Biochemist: A lone phenylalanine is the only aromatic residue at this site on our target, an Rrf2 family transcriptional regulator from the Nitrospinae/Tectomicrobia group.

The target reads: MQVSKAGDYALRAVIFLSRQAPGRLATIGEIARAQQIPQAFLAKLMPMLIRGGVVNSVQGPKGGYRLARRPAEISFLDVLQAIEGPISLVTCQDDGGCCDFEPFCTMNEVFAEAQRRLAEFFRTTTFADLPVQPCCTVTDEKLKRGLAELLPAPALPQEKR

The starting minibinder, 94 residues long, reads: GSALKIINKYEKRLKELGKNGEDNLNPDKLFKIVSDFVSDVSHSEEMENLMESKGINLNKFYYVMYQAKQRVGSKTARKDIYRFLVSLLKYLRQ

Predicted starting complex, target first:
């Protein structure tokens, strides 16, 4: 099972917003650049996040986007449902239908339980719970290198290089 | 213009932050300074144009500033962030 591109980008955007100072508004360009999201794609996701009650927009020259609620009040499930809809592994039991094959009915009980556990995990995991752990965070040395690379060294030739 | 106001504002805030030395940079204050600076830059076309005209890649700038905020808990990172911001504002003022 893999999170869609839309889900991935939406989660990145919400993570970015959850890391801002309280009340700070971020422009769509800032979010897109910081999280390496195509801006046009992000523009399509933001209305979905607003409709899902995850993000608010503010109009005006100092406008932008912020979380609709505190990070502790927004779950991974809130974001994923806003973008991808209900999480589902199987849909064997439709209107009046039963599994046509007994092993599929047995497998559906296993998948239904896995789905419940996954949904419960996402429902209880908030954007305040995210660890600042090394597997996904920059090291001090990588940060130092990135900072140094932002300022172009003047081409100051040593004796007209 | 708005670019000069931003430069002046953050030079003052960084001077106050660093008044007790680079070994005593308050992480919460530095986090807020970085967050506010990035917000002000992102809301100022004049500032973004200035930065690009001086050879600064805005995509990289926003990405690295986001990473910097994640590392303000590290004393080494706070020093590097502080020094970078001071250097950046001096460079932009030229």
């Amino acid at each position: 099972m893999q999170v869609s591109k839309a889900g991935d980008y939406a989660l990145r955007a919400v993570i970015f917003l959850s890391r801002q100072a309280p009340g700070r508004l971020a422009t769509i360009g800032e979010i897109a650049r910081a999280q390496q999201i195509p801006q046009a794609f992000l523009a399509k996701l933001m209305p979905m996040l607003i409709r899902g009650g995850v993000v608010n927009s503010v109009q005006g020259p100092k406008g932008g986007y912020r979380l609709a609620r505190r990070p502790a009040e927004i779950s991974f499930l809130d974001v994923l449902q806003a973008i991808e809809g209900p999480i589902s592994l199987v849909t064997c039991q439709d209107d009046g239908g039963c599994c046509d094959f007994e092993p599929f009915c047995t497998m559906n009980e296993v998948f239904a339980e896995a789905q419940r556990r996954l949904a419960e995990f996402f429902r209880t995991t908030t954007f305040a719970d995210l660890p600042v752990q090394p597997c996904c965070t920059v090291t001090d040395e990588k940060l130092k290198r990135g900072l140094a690379e932002l300022l172009p060294a003047p081409a100051l030739p040593q004796e007209k290089r | 213009g708005s670019a000069l106001k931003i430069i002046n504002k953050y030079e003052k805030r960084l001077k106050e932050l660093g008044k007790n030395g680079e070994d005593n940079l308050n992480p919460d204050k530095l986090f807020k300074i970085v967050s506010d600076f990035v917000s002000d830059v992102s809301h100022s076309e004049e500032m973004e144009n200035l930065m690009e005209s001086k050879g600064i890649n805005l995509n990289k700038f926003y990405y690295v500033m986001y990473q910097a905020k994640q590392r303000v808990g590290s004393k080494t990172a706070r020093k590097d962030i502080y020094r970078f911001l001071v250097s950046l504002l001096k460079y932009l003022r030229q």

Structural biologist: That is target Phe16, which meets Tyr66 on the binder's helix 4. Every structure and outcome here is computed, not measured.

Biochemist: What do the binder substitutions Ser42Tyr, Lys69Gln and Leu88Glu do?

Structural biologist: They give a predicted loss, with no reliable placement of the binder. Originally, Ser42 hydrogen-bonds to target Glu30, Lys69 to target Gln20, and Leu88 touches target Leu151. Tyrosine may crowd its spot, and glutamate may suit a leucine neighbor poorly.

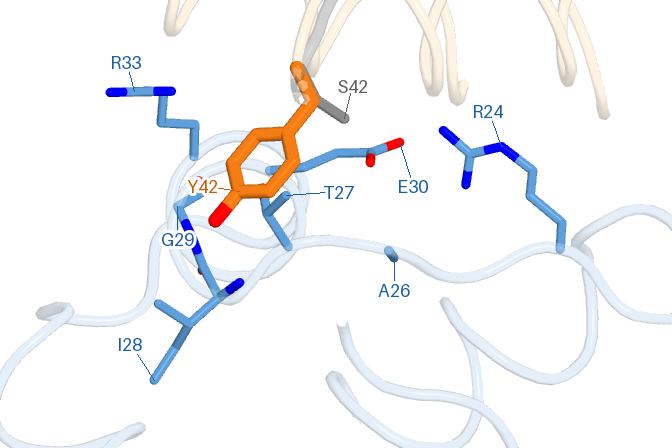
Ser42Tyr overlaid on the earlier pose, with the old side chain gray, the new one orange, and target residues, including Thr27 and Glu30, blue. Here and below, any dashes link polar atoms that lie close in one sampled model; the discussion ignores those that don't recur across predictions.

Biochemist: And Ser35Asn with Tyr63Phe?

Structural biologist: The prediction is essentially unchanged, so the start remains our template. Asn35 hydrogen-bonds to target Arg24, as the serine's backbone does, and either ring at 63 only grazes the target. Ser42 loses its hydrogen bond.

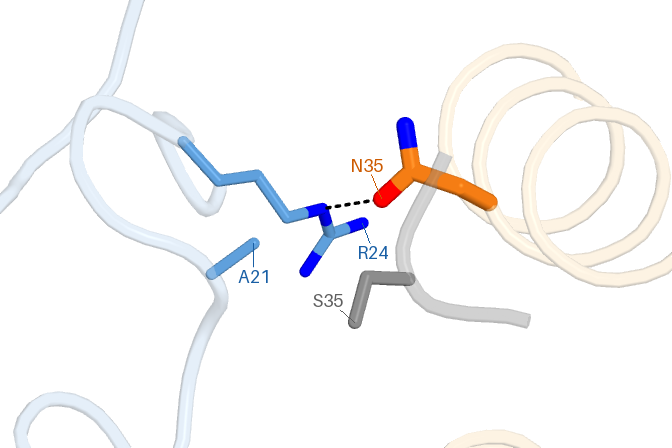
Ser35Asn beside target Ala21 and Arg24.

Biochemist: What about His43Met, Lys54Val and Phe61Ile?

Structural biologist: The calculation disfavors them and leaves the pose uncertain. Methionine probably cannot replace His43's hydrogen bonds to the target backbone at Lys62 and Gly63, and isoleucine may fit target Leu150 less well than Phe61 does.

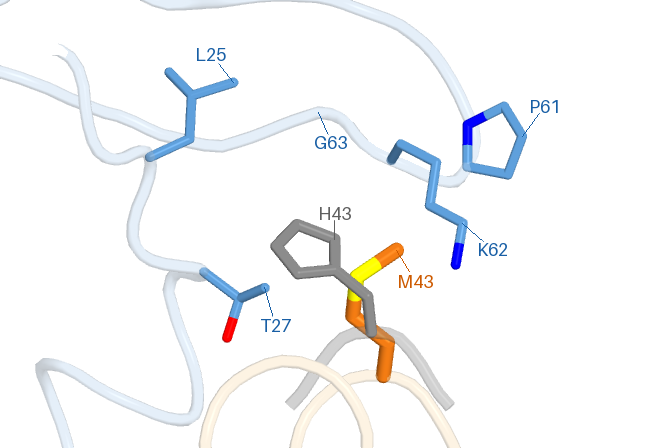
His43Met with target Thr27, Lys62 and Gly63.

Biochemist: Ser39Ile and Asp80Ile?

Structural biologist: A predicted loss, without a dependable structure. In the template, Ser39 skims target Glu30 and Asp80 rests against target Lys144. Greasy side chains may be unwelcome beside those charges.

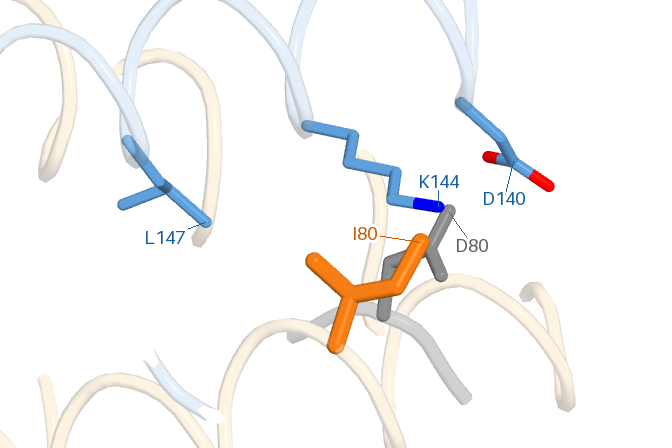
Asp80Ile near target Asp140, Lys144 and Leu147.

Biochemist: How does Ser42Arg with Arg71His fare?

Structural biologist: It is disfavored, and its pose is unclear. Arg71 normally forms a salt bridge with target Asp140, which a shorter, mostly neutral histidine would struggle to keep. Arginine may also be too large at 42.

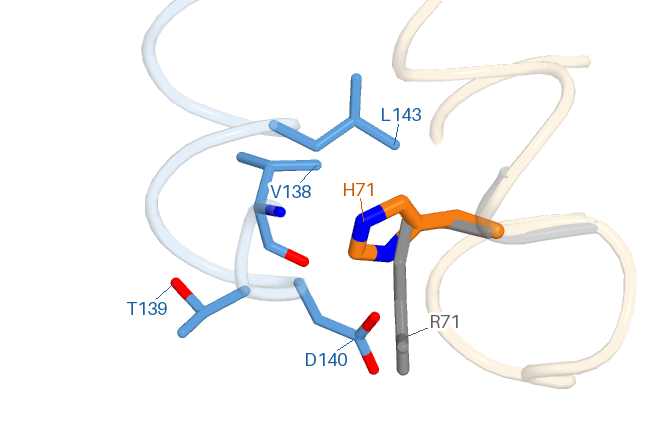
Arg71His overlaid on the earlier pose, with target Val138, Asp140 and Leu143.

Biochemist: Lys54Glu, Ser74Gln and Phe84Leu?

Structural biologist: These bring a predicted loss and no trustworthy complex. Phe84, on helix 5, spans target Leu147, Leu150 and Leu151, a patch leucine may cover less fully. Lengthening Ser74 could also disturb its hydrogen bond to target Asp140.

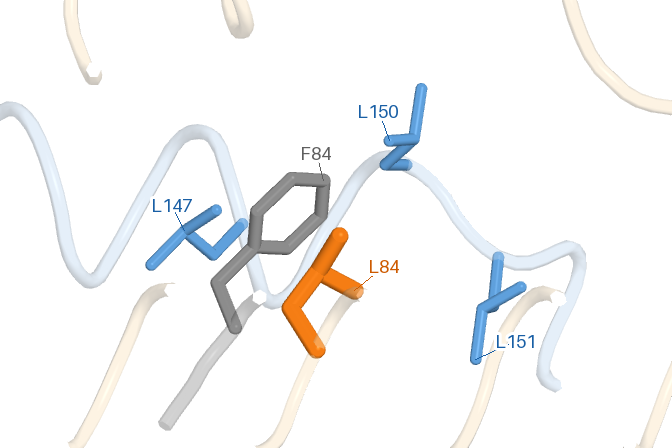
Phe84Leu with target Leu147, Leu150 and Leu151.

Biochemist: What happens with Asn59Asp and Val64Tyr?

Structural biologist: A predicted gain makes this variant the template. On helix 4, Asp59 turns a marginal contact into a salt bridge with target Arg33, which loses its bridge to binder Glu48. Tyr64 keeps target Gly146 but gives up valine's contacts with Leu147 and Leu150. The new charge pair may help, though neither substitution is tested alone.

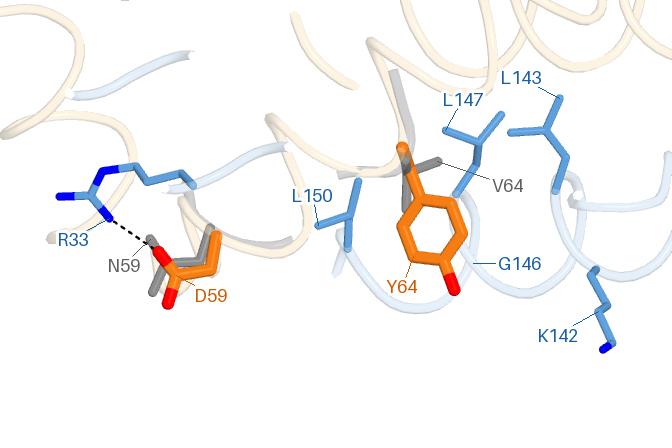
Val64Tyr and Asn59Asp with target Arg33, Leu143 and Gly146.

Biochemist: Lys54Phe, Asp59Tyr and Tyr66Met?

Structural biologist: The predicted loss is large. Tyr59 touches target Arg33 but cannot pair with its charge. Met66 makes no lasting contact, whereas Tyr66 lies against target Phe16 and hydrogen-bonds to Arg19. Either could be costly.

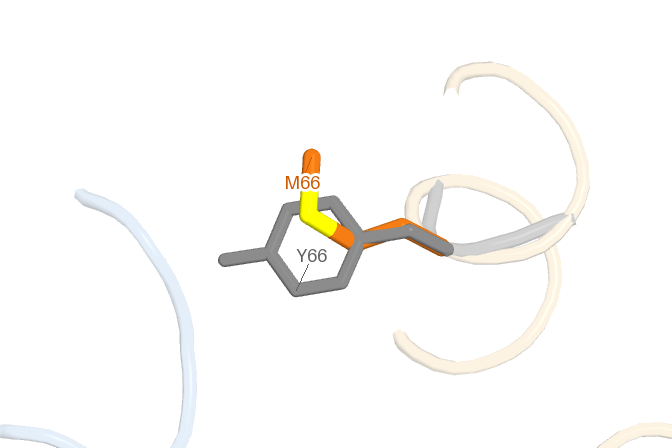
Tyr66Met, with the old binder overlaid on the new pose and no target residue near enough to draw.

Biochemist: Suppose Ser35Asn comes with Tyr62Phe?

Structural biologist: That pair is disfavored. Asn35 hydrogen-bonds to target Arg24, and Phe62 retains the tyrosine's contacts with target Glu30, Arg33 and Ala34. The hydroxyl might matter, but the contacts don't explain the result.

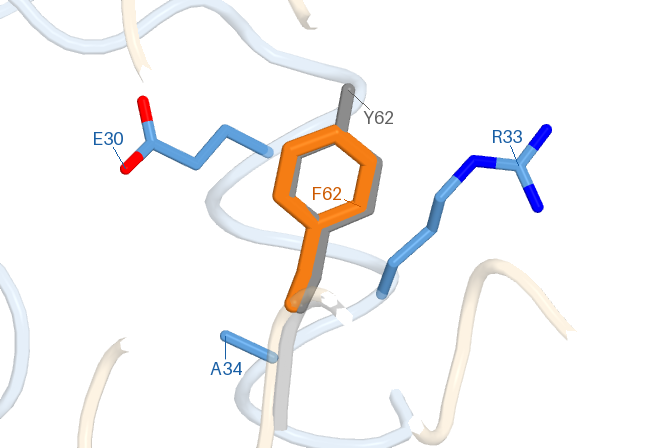
Tyr62Phe against target Glu30, Arg33 and Ala34.

Biochemist: Phe61Gln, Tyr63Thr and Ala68Glu?

Structural biologist: The calculation strongly disfavors them, finding no convincing pose. Helix 4 sheds two rings, including Tyr63's against target Ala34, and gains a charge where Ala68 meets target Leu143. Hydrophobic packing plausibly suffers.

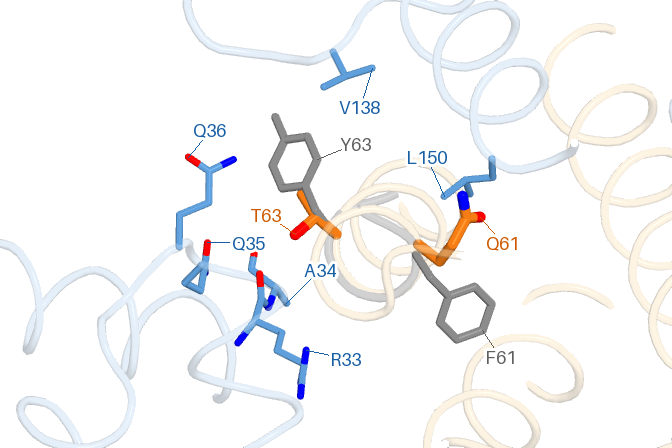
Tyr63Thr and Phe61Gln overlaid on the earlier pose, with target Ala34, Val138 and Leu150.

Biochemist: And Asp40Gln plus Leu58Phe?

Structural biologist: A large predicted loss follows. Neutral Gln40 forfeits the salt bridge to target Lys62, while Phe58, like leucine, leans on target Arg33. Binder Ala68 and Gln70 also lose contacts, suggesting a wider shift.

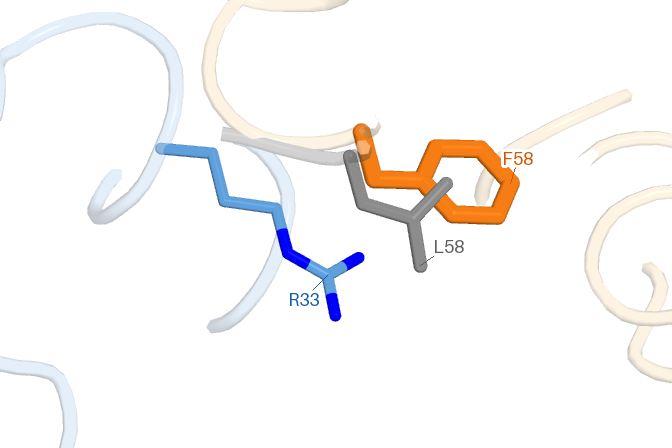
Leu58Phe beside target Arg33.

Biochemist: What of Asn57Asp, Lys69Met and Val86Ile?

Structural biologist: They are favored, and all three enter the template. Met69 gives up lysine's hydrogen bond to target Gln20 but removes a positive charge near target Arg24, perhaps relieving repulsion. Position 57 still only brushes target Leu150, and 86 has no stable target contact, though either could contribute.

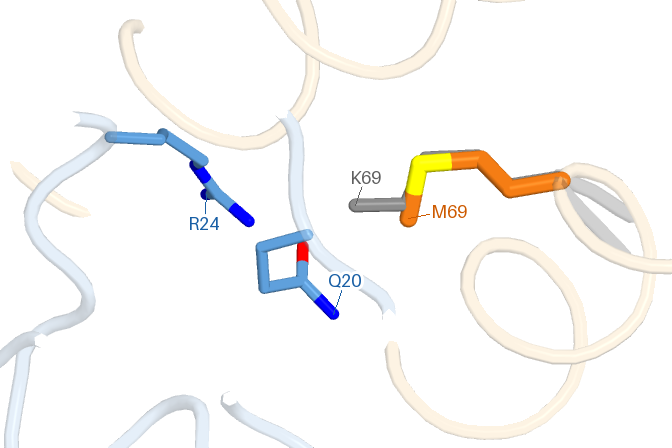
Lys69Met near target Gln20 and Arg24.

Biochemist: Lys32Leu, Ser35Asn and Val38Ser?

Structural biologist: This variant shows a predicted gain and becomes the template. On helix 2, Asn35 hydrogen-bonds to target Arg24 and the backbone of Ala21, both of which the outgoing serine scarcely reaches. Ser38 replaces valine's packing against target Glu30 with a hydrogen bond, and Ser42 regains its own. Leu32 just grazes target Ala21. Better polar pairing is a plausible reason, but the credit belongs to the set.

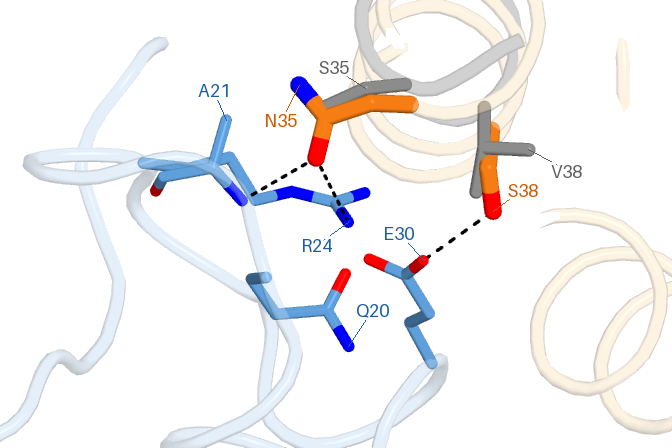
Ser35Asn and Val38Ser with target Ala21, Arg24 and Glu30.

Biochemist: How about Ala77Lys with Lys90Tyr?

Structural biologist: It is heavily disfavored. Lys77 adds a salt bridge to target Asp140, which alanine hardly touches, and position 90 stays off the interface. However, Asn35 loses target Arg24, and Phe61 and Met69 lose their packing, which may outweigh the new bridge.

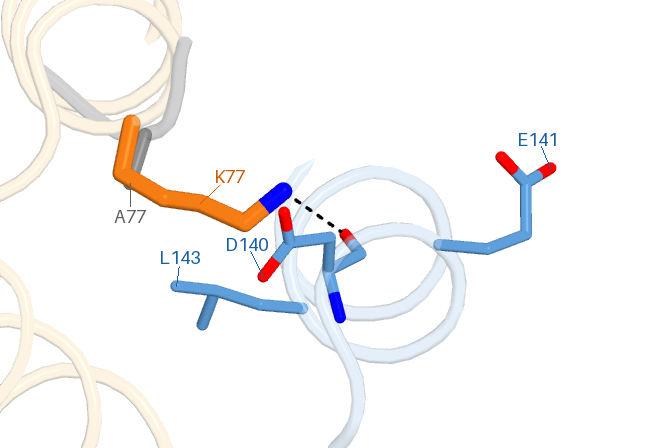
Ala77Lys near target Asp140, Glu141 and Leu143.

Biochemist: Asp59Glu, Gln67Tyr and Met69Tyr?

Structural biologist: Together they produce a large predicted loss. Glu59 keeps the charge yet loses the salt bridge to target Arg33, suggesting that length matters. Tyr67 still meets target Val138, and Tyr69 adds a hydrogen bond to target Gln20, though their bulk may carry a cost.

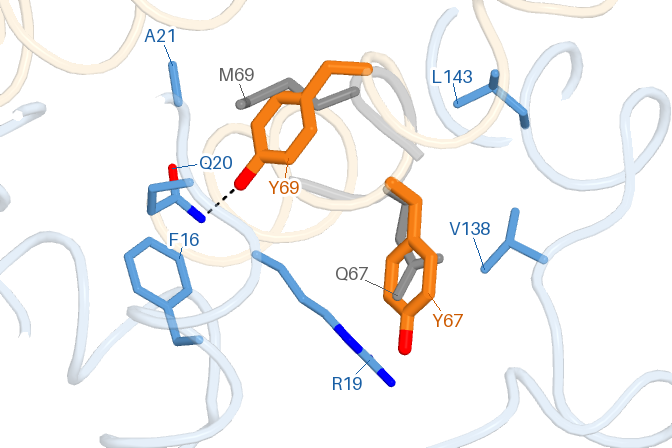
Met69Tyr and Gln67Tyr with target Arg19, Gln20 and Val138.

Biochemist: Asn35Trp, Tyr63Ile and Gln70Trp?

Structural biologist: They are sharply disfavored, with no credible pose. Tryptophan probably cannot reproduce Asn35's hydrogen bonds, and the other substitutions may upset Tyr63's fit against target Val138 and Gln70's against target Arg19.

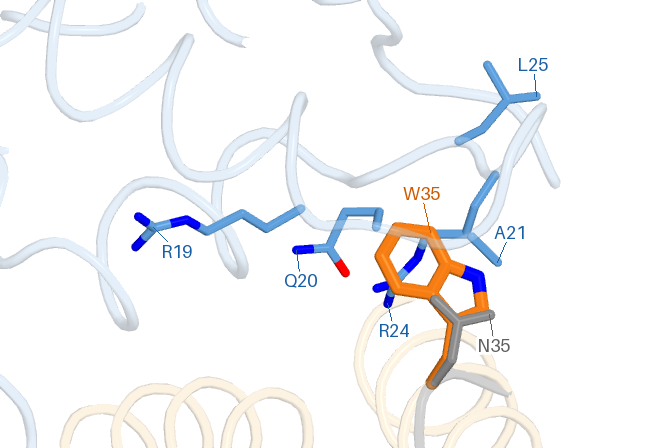
Asn35Trp overlaid on the earlier pose, with target Gln20, Ala21 and Arg24.

Biochemist: Which design comes out best?

Structural biologist: The one carrying Lys32Leu, Ser35Asn, Val38Ser, Asn57Asp, Asn59Asp, Val64Tyr, Lys69Met and Val86Ile. It shows a large predicted gain over the start and a confidently modelled interface.

Its sequence is: GSALKIINKYEKRLKELGKNGEDNLNPDKLFLIVNDFSSDVSHSEEMENLMESKGIDLDKFYYYMYQAMQRVGSKTARKDIYRFLISLLKYLRQ

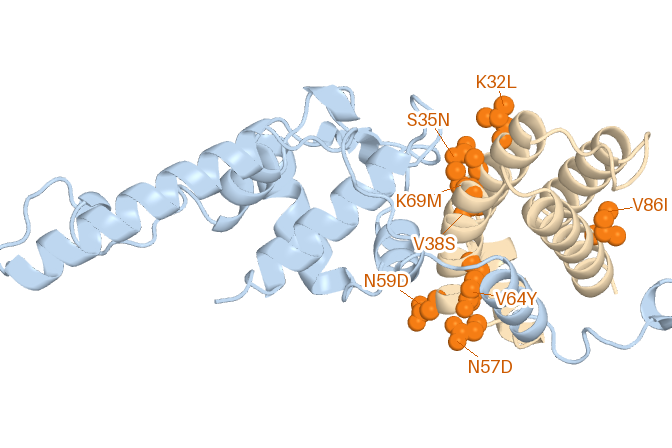
The whole final complex, with the target pale blue, the binder pale orange, and side chains that differ from the start as orange spheres.

Biochemist: So what does this target want from a binder?

Structural biologist: The substitutions come in groups, so individual preferences are inferences. On helix 2, the predictions favor compact hydrogen-bonding side chains: Asn35 for target Ala21 and Arg24, Ser38 and Ser42 for target Glu30, and His43 for the target backbone at Gly63.

On helix 4, they favor Asp59 opposite target Arg33, Arg71 opposite target Asp140, and neutral Met69 beside target Gln20. Tyrosines supply much of the packing, with Tyr62 at target Ala34, Tyr64 at target Leu143 and Gly146, and Tyr66 at target Phe16 and Arg19. On helix 5, hydrophobic Ile81, Phe84, Leu88 and Tyr91 cover the target's leucine patch.

The calculation disfavors variants that put bulky residues at binder positions 35 or 42, remove rings from the interface, place glutamate against the target's leucines, or give up the salt bridges made by Asp40, Asp59 or Arg71.